Side-chain changes in a minibinder against a Filimonas zeae AIG2-like protein

The binder covered a largely helical surface of its target, the gamma-glutamylcyclotransferase AIG2-like domain-containing protein from Filimonas zeae, where aromatic and leucine side chains lay among polar and charged ones. All structures and binding outcomes here were predicted by computation, and none was measured.

Target sequence: MIMEQVIHSLNNKKNIFTDRFGHLSYPDVSATEASLLQKQHPGHAFIVYGGLAPGGMHYNFIKNIRGQWQQCTIQGRLENKGWGADLGYAGYRTAGEEEAQAITAHILFSEDMGHHWQRLDEFVGEGYIRQLTRYTLEDGTEGVGYVYVVRTDIY

Starting binder, 64 residues: SYVAAILDRFKRTGSLDDFRNPGVVARLRSAIDEMERSGDDDDRFFAGLSSALLDLIVAKVRSQ

Structure prediction before any mutation:
Amino acid sequence: MIMEQVIHSLNNKKNIFTDRFGHLSYPDVSATEASLLQKQHPGHAFIVYGGLAPGGMHYNFIKNIRGQWQQCTIQGRLENKGWGADLGYAGYRTAGEEEAQAITAHILFSEDMGHHWQRLDEFVGEGYIRQLTRYTLEDGTEGVGYVYVVRTDIY
Amino acid sequence: SYVAAILDRFKRTGSLDDFRNPGVVARLRSAIDEMERSGDDDDRFFAGLSSALLDLIVAKVRSQ
Repeated sequence: MIMEQVIHSLNNKKNIFTDRFGHLSYPDVSATEASLLQKQHPGHAFIVYGGLAPGGMHYNFIKNIRGQWQQCTIQGRLENKGWGADLGYAGYRTAGEEEAQAITAHILFSEDMGHHWQRLDEFVGEGYIRQLTRYTLEDGTEGVGYVYVVRTDIY
Repeated sequence: SYVAAILDRFKRTGSLDDFRNPGVVARLRSAIDEMERSGDDDDRFFAGLSSALLDLIVAKVRSQ
């Protein structure tokens, strides 16, 4: 199964929940999906875009979550949509290969993230959806993490 | 909660009008501070996110 198909399938899963140990649990995963989750731990990887400047919206929102920050690149588009745009911060959407651009972002690697996903989802609101996407670190390491995507079907 | 209601109105409408009223901003700051002192982890997490958002909103209002 192509990596993109696995990511797409995981992004369409229903009833994802945080278990009693603070881990995201995905029901009904294939062996290939389970392997990606075990190797990548995307529930521990939070990608933040548009927050490069000191005091950026994304950094200030999550600065108290313990973990390790690194710079990364994700592929997609920034659009003037979502409530962040009203404050001067574009929203991210995925895009096909011909349309996508490299976007500089930051990634927080935190084993505590499972305790925070629901709170973050509720705070960002219905205008965004949390989705898995591929990232590339400065050293070329590739992985899969979660990012908030602006919902273009309501903006 | 009062904080959620006012911030959700901004998220829905994009309007900064509420935040041009110093009384509204002061009431939001007080409510956020109260939640921050709560013994409840959800309240403290929400307070942190709300404070960060309010800081950005206030900066935007001042820039206009």

The binder's third helix supplied most of the starting interface. Its Phe45, Phe46, Leu49, Ala52, Leu53, Leu56 and Ile57 covered a patch that included target Phe61, Trp83, Leu87, Leu120 and Phe123, while its Asp42 paired with target Arg119. Phe10 and Lys11 reached in from the first helix. Each variant was made from, and compared with, the best design so far, called the parent sequence.

K11F+G14Y+L53F+I57N was predicted to make the binder far less sticky toward the target. No reliable bound arrangement emerged. Binder Lys11 had rested on target Trp83 and hydrogen-bonded to the backbone of Phe123, a bond that a phenylalanine side chain cannot make. Another ring at binder position 53 may also have crowded target Phe61, Trp83 and Phe123.

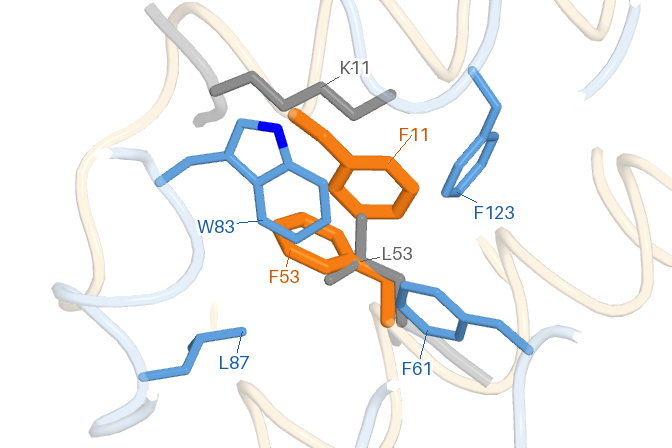
L53F and K11F overlaid on the parent's pose near target Phe61, Trp83 and Phe123, with old side chains gray, new ones orange and target residues blue. Throughout, dashed lines are the polar contacts of just the one model drawn; the discussion ignores those that don't recur across predictions.

In the model, K11I+L49Y+L53M+I57W appeared to leave the binder much worse at binding. Its placement became uncertain. Binder Leu49 had nestled against target Phe61, Leu120 and Phe123, greasy surroundings that may not accommodate tyrosine's bulk and hydroxyl. Three other contact residues changed with it, so the cause stayed open.

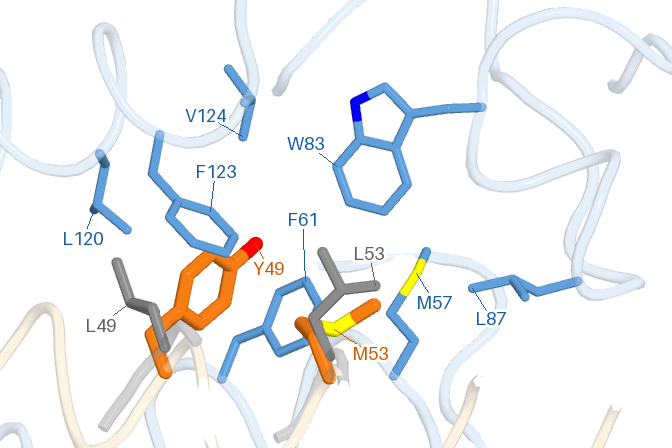
L49Y and L53M overlaid on the parent's pose near target Phe61, Trp83, Leu120 and Phe123.

The computed verdict on L16M+E34R+R44Q+G48T was improved binding. In the binder's loop, Leu16 had only grazed target Leu87, whereas the longer, flexible Met16 lay against target Asp86. Thr48 brushed target Asn60 and Asn64, where glycine had made no lasting contact, and binder positions 34 and 44 stayed off the interface. Better coverage of the patch's edges may have helped, though no change was isolated. This became the parent sequence.

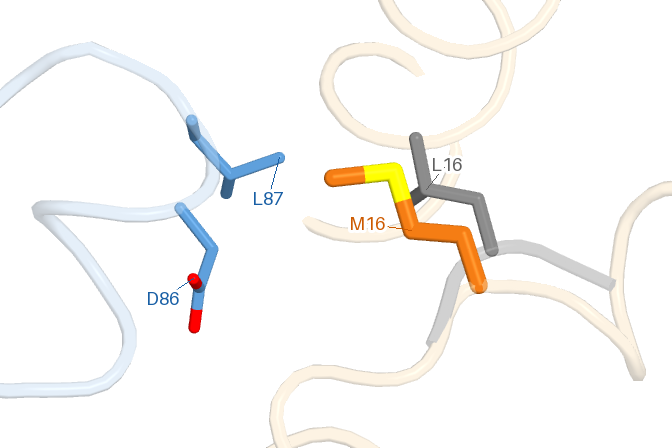
L16M beside target Asp86 and Leu87.

F10V+S50D made the binder stickier in the prediction. Binder Phe10 had leaned on target Trp83, Asp86 and Leu87, yet Val10 made no sustained contact, and position 50 merely skimmed target Phe123 before and after. Meanwhile, binder Met16 moved from target Asp86 to Leu87, and binder Phe46 gained target Arg119 and Glu122. Losing a bulky ring perhaps let the binder settle differently, although Asp50 could have contributed. Both changes joined the parent sequence, in which binder Thr48 hydrogen-bonded to target Asn64.

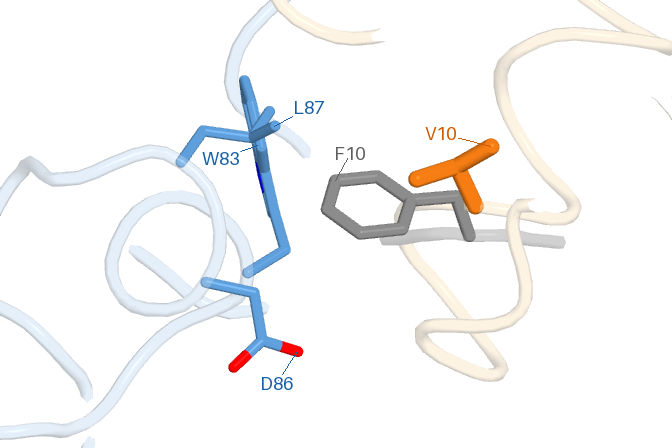
F10V near target Trp83, Asp86 and Leu87.

D42Q+L56I appeared to leave the modelled binder far worse at binding. Neutral Gln42 kept a hydrogen bond to target Arg119, and the salt bridge passed to binder Asp41. Ile56 traded leucine's contact with target Phe61 for target Gly56, Leu87 and Tyr89. Binder Phe45 also lost target Ile65, and binder Leu49 lost target Leu120, suggesting that the helix sat less snugly.

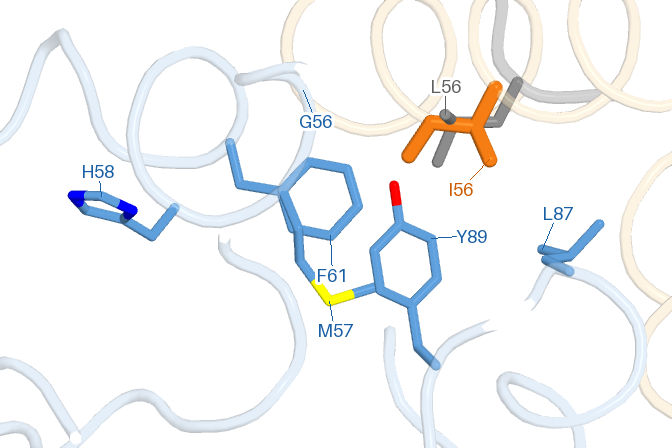
L56I among target Gly56, Phe61, Leu87 and Tyr89.

For G14R+I57E, the predicted verdict was sharply reduced binding. The binder found no dependable pose. Arginine in its loop might have complemented nearby target Asp86, but glutamate put a charge where binder Ile57 had covered target Leu87. That mismatch could have hurt, as could losing glycine's backbone freedom.

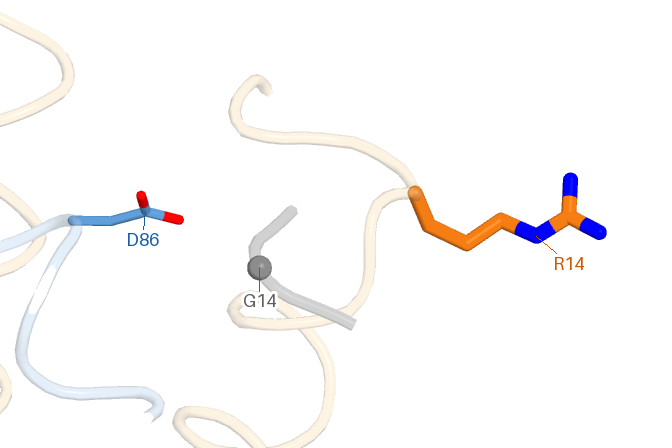
G14R overlaid on the parent's pose beside target Asp86.

D41Y+L56M was computed to render the binder much less sticky. Tyr41 lay against target His116 and Arg119, where aspartate had only brushed the arginine. Met56 kept target Phe61 and added His58, Leu87 and Tyr89, while binder Met16 regained target Asp86. These broader contacts did not explain the decline.

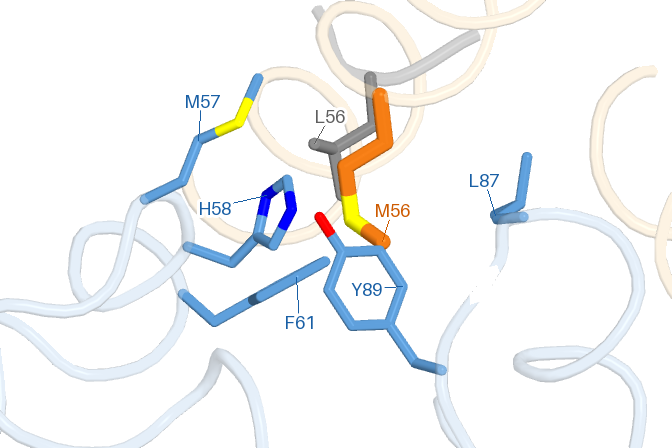
L56M among target His58, Phe61, Leu87 and Tyr89.

With K11H+F46Y, the model suggested a far poorer binder. Docking was unresolved. Histidine may have been too short to reproduce binder Lys11's bond to the target backbone. Tyrosine added a hydroxyl where binder Phe46 had fitted against target Arg119, Glu122 and Phe123, so either change could have been responsible.

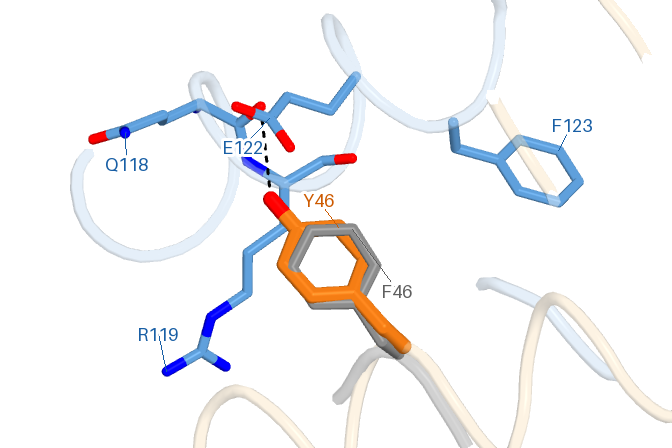
F46Y near target Arg119, Glu122 and Phe123.

The computed verdict on A5R+M16L was greatly reduced binding. Binder position 5 had no stable contact either way, while the restored Leu16 only skimmed target Leu87, which methionine had pressed against. Binder Leu56 gained target Tyr89, but binder Leu49 and Leu53 lost target Leu120 and Phe61, respectively. Methionine may have helped seat the helix, though an indirect effect of Arg5 remained possible.

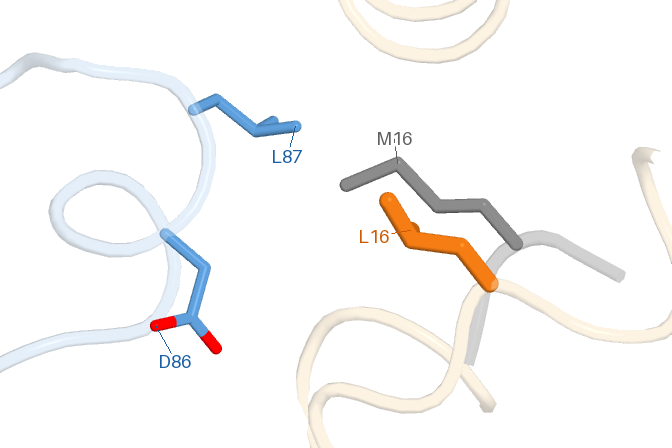
M16L beside target Asp86 and Leu87.

K11Q+L49N+D50E+I57P left the binder far less sticky in the prediction. No trustworthy complex formed. Asparagine made binder position 49 polar where it had faced target Phe61, Leu120 and Phe123. Proline, which lacks a backbone hydrogen-bond donor, probably disturbed the helix where Ile57 had met target Leu87.

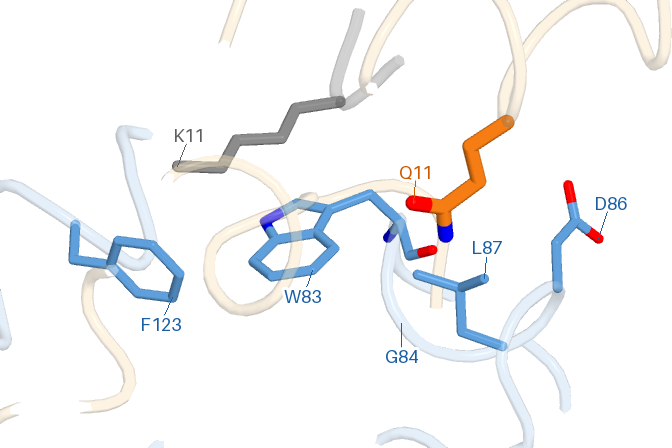
K11Q overlaid on the parent's pose near target Trp83 and Phe123.

In the model, F46L+D50P appeared to make binding much worse. The binder's position could not be pinned down. Leucine offered less surface to target Arg119, Glu122 and Phe123 than the ring had. Binder Asp50 had hardly touched the target, but proline there could have kinked the main binding helix.

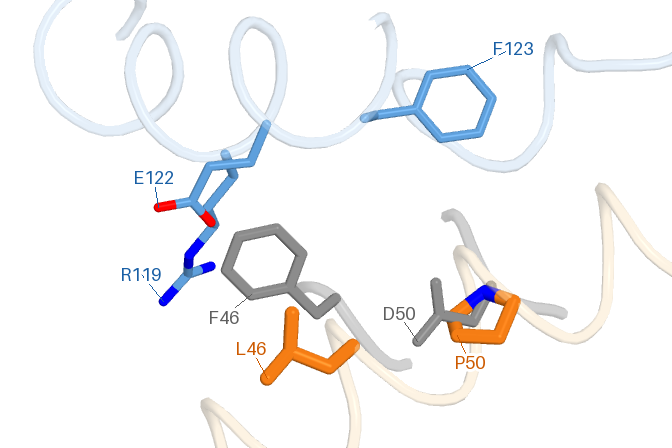
F46L and D50P near target Arg119, Glu122 and Phe123.

The predicted verdict on F46L+A52I+L56F+K60P was a large loss of binding. No convincing pose remained. Binder Ala52 and Leu56 had both touched target Phe61, so enlarging them together may have pushed the helix away. The variant also gave up the Phe46 ring and added a proline near the binder's end.

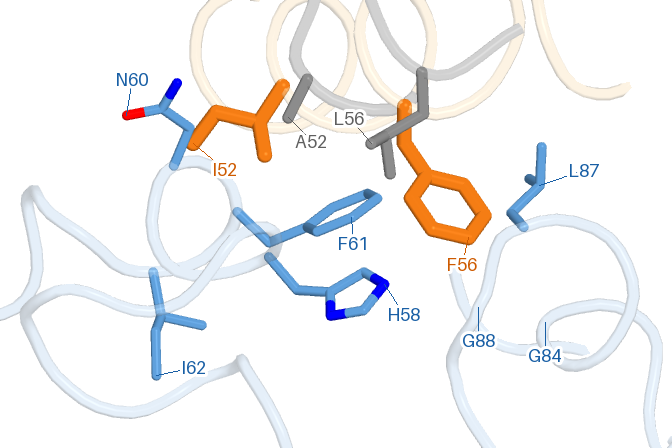
L56F and A52I overlaid on the parent's pose near target His58, Asn60, Phe61 and Leu87.

K11V+T48L was predicted to render the binder much less sticky. The bound arrangement was unclear. Both replacements were purely hydrocarbon, so neither could supply the old side-chain hydrogen bonds, from binder Lys11 to the backbone of target Phe123 and from binder Thr48 to target Asn64.

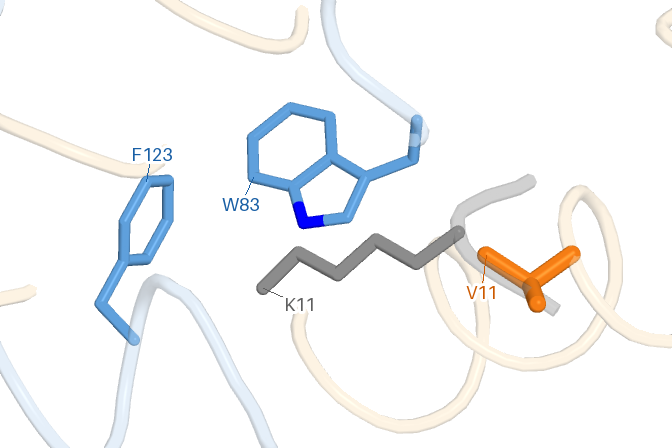
K11V overlaid on the parent's pose near target Trp83 and Phe123.

K11I+T48V+D50N+L56F appeared to leave the modelled binder far worse off. It had no credible placement. Valine resembles threonine in shape but lacks the hydroxyl for bonding to target Asn64, and isoleucine removed binder Lys11's amine. Those losses may have mattered, as may the extra bulk facing target Phe61.

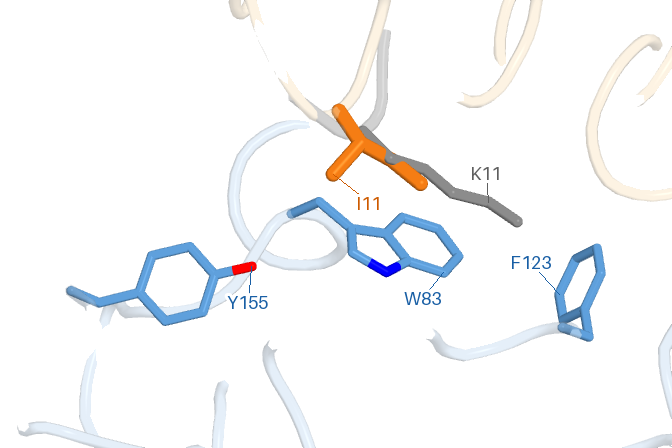
K11I overlaid on the parent's pose near target Trp83 and Phe123.

For F45L+L53A, the computed verdict was severely reduced binding. The prediction settled on no firm pose. Binder Phe45 had spanned target Ile65, His116, Arg119 and Leu120, while binder Leu53 had met target Phe61, Trp83 and Phe123. Shrinking both probably left gaps in the hydrophobic interface.

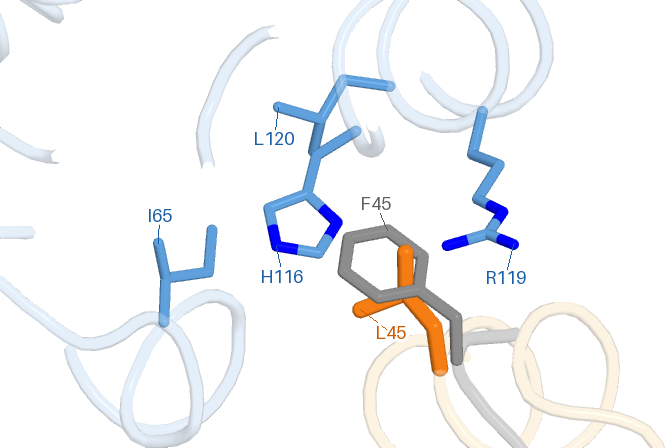
F45L overlaid on the parent's pose among target Ile65, His116, Arg119 and Leu120.

K11I+A52W made the binder far less sticky by prediction. Its docking was again doubtful. Binder Ala52 had tucked a single methyl group against target Asn60 and Phe61, where tryptophan may have found no room. The simultaneous loss of binder Lys11 prevented a clean test of size.

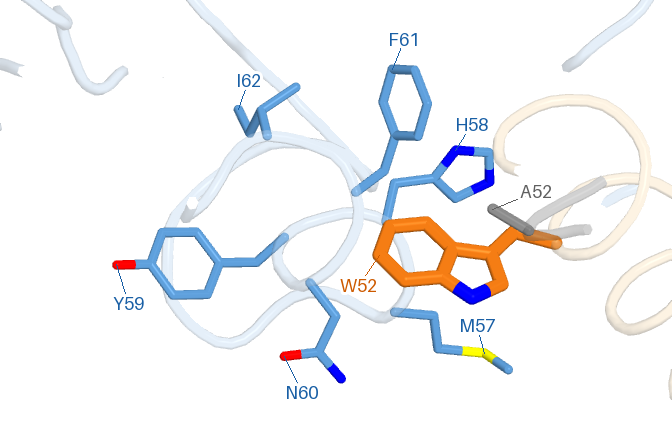
A52W near target His58, Asn60 and Phe61.

In the model, M16Q+A52E appeared to leave the binder much worse at binding. Glu52 still touched target Asn60 and Phe61, but polar Gln16 only brushed target Asp86 and Leu87. Binder Phe45 lost target Ile65, Thr48 lost its bond to target Asn64, and Leu49 lost target Leu120. The larger, charged residue at 52 may have nudged the helix aside, with less support from the loop.

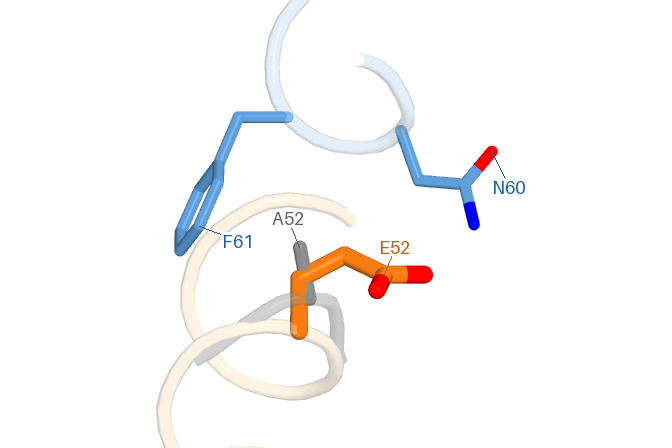
A52E beside target Asn60 and Phe61.

The predicted verdict on K11R+T48A+L49K+A52L was a steep drop in binding. No well-defined complex resulted. Arginine preserved the charge at binder position 11, but Lys49 brought a charge to the site facing target Phe61, Leu120 and Phe123, a likely penalty. The variant also removed binder Thr48's hydroxyl and enlarged Ala52.

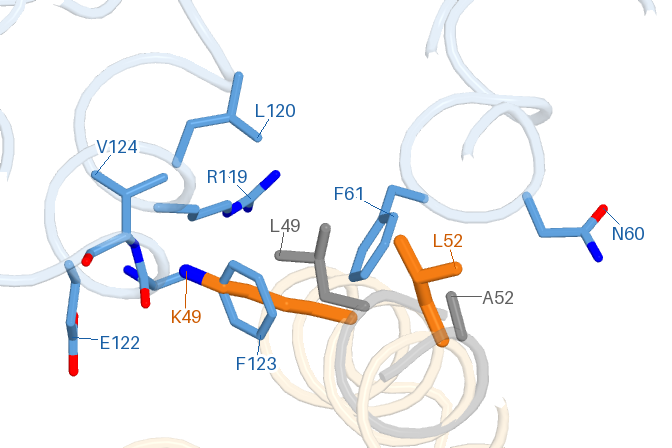
L49K and A52L overlaid on the parent's pose near target Asn60, Phe61, Leu120 and Phe123.

K11L+F45W+F46Y+D50L was computed to make the binder much less sticky. Its pose stayed uncertain. Binder positions 45 and 46 remained aromatic, but the larger side chains may have fitted poorly around target Arg119. Leucine at binder position 11 also could not replace lysine's bond to the target backbone.

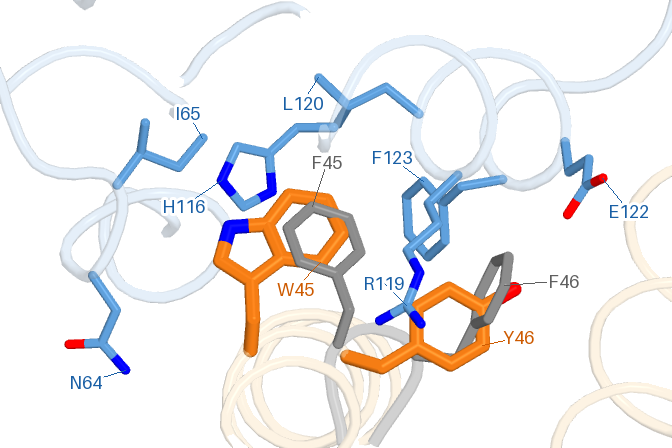
F45W and F46Y near target Ile65, His116, Arg119 and Phe123.

The best design overall carried F10V+L16M+E34R+R44Q+G48T+S50D. It was predicted to bind far better than the starting binder, with a confidently modelled interface.

Final binder: SYVAAILDRVKRTGSMDDFRNPGVVARLRSAIDRMERSGDDDDQFFATLDSALLDLIVAKVRSQ

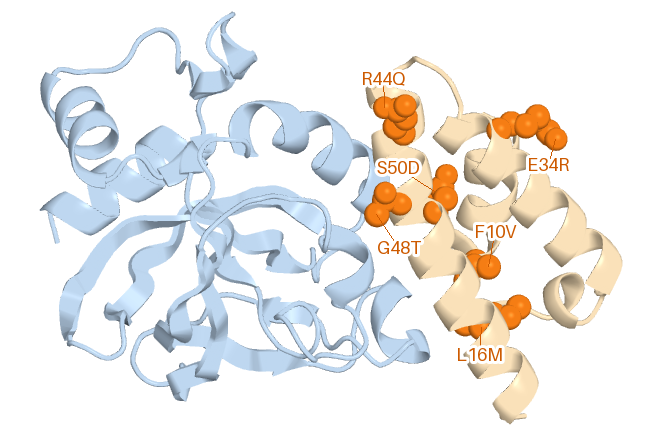
The final complex, with the target pale blue, the binder pale orange and side chains that differ from the start as orange spheres.

Since changes always came in groups, preferences at individual positions remained inferences. The predictions favored a closely fitted hydrophobic face on the binder's third helix: Leu49 and Leu53 over the target patch of Phe61, Trp83, Leu120 and Phe123, small Ala52 and medium-sized Leu56 beside target Phe61, and Ile57 on target Leu87. They also favored the plain aromatic rings of binder Phe45 and Phe46 flanking target Arg119.

Around that core, the favored binder offered flexible, nonpolar Met16 to target Leu87, the hydroxyl of Thr48 to target Asn64, and the negative charge of Asp42 to target Arg119. Its Lys11 lay on target Trp83 and bonded to the backbone of Phe123, and every variant replacing that lysine lost a reliable pose. A large ring at binder position 10 was dispensable. The predictions argued against charged or polar side chains in the hydrophobic face, prolines in the binding helix, extra bulk at binder position 52, and shrinking Phe45 and Leu53 together. Additional contacts alone did not guarantee better predicted binding.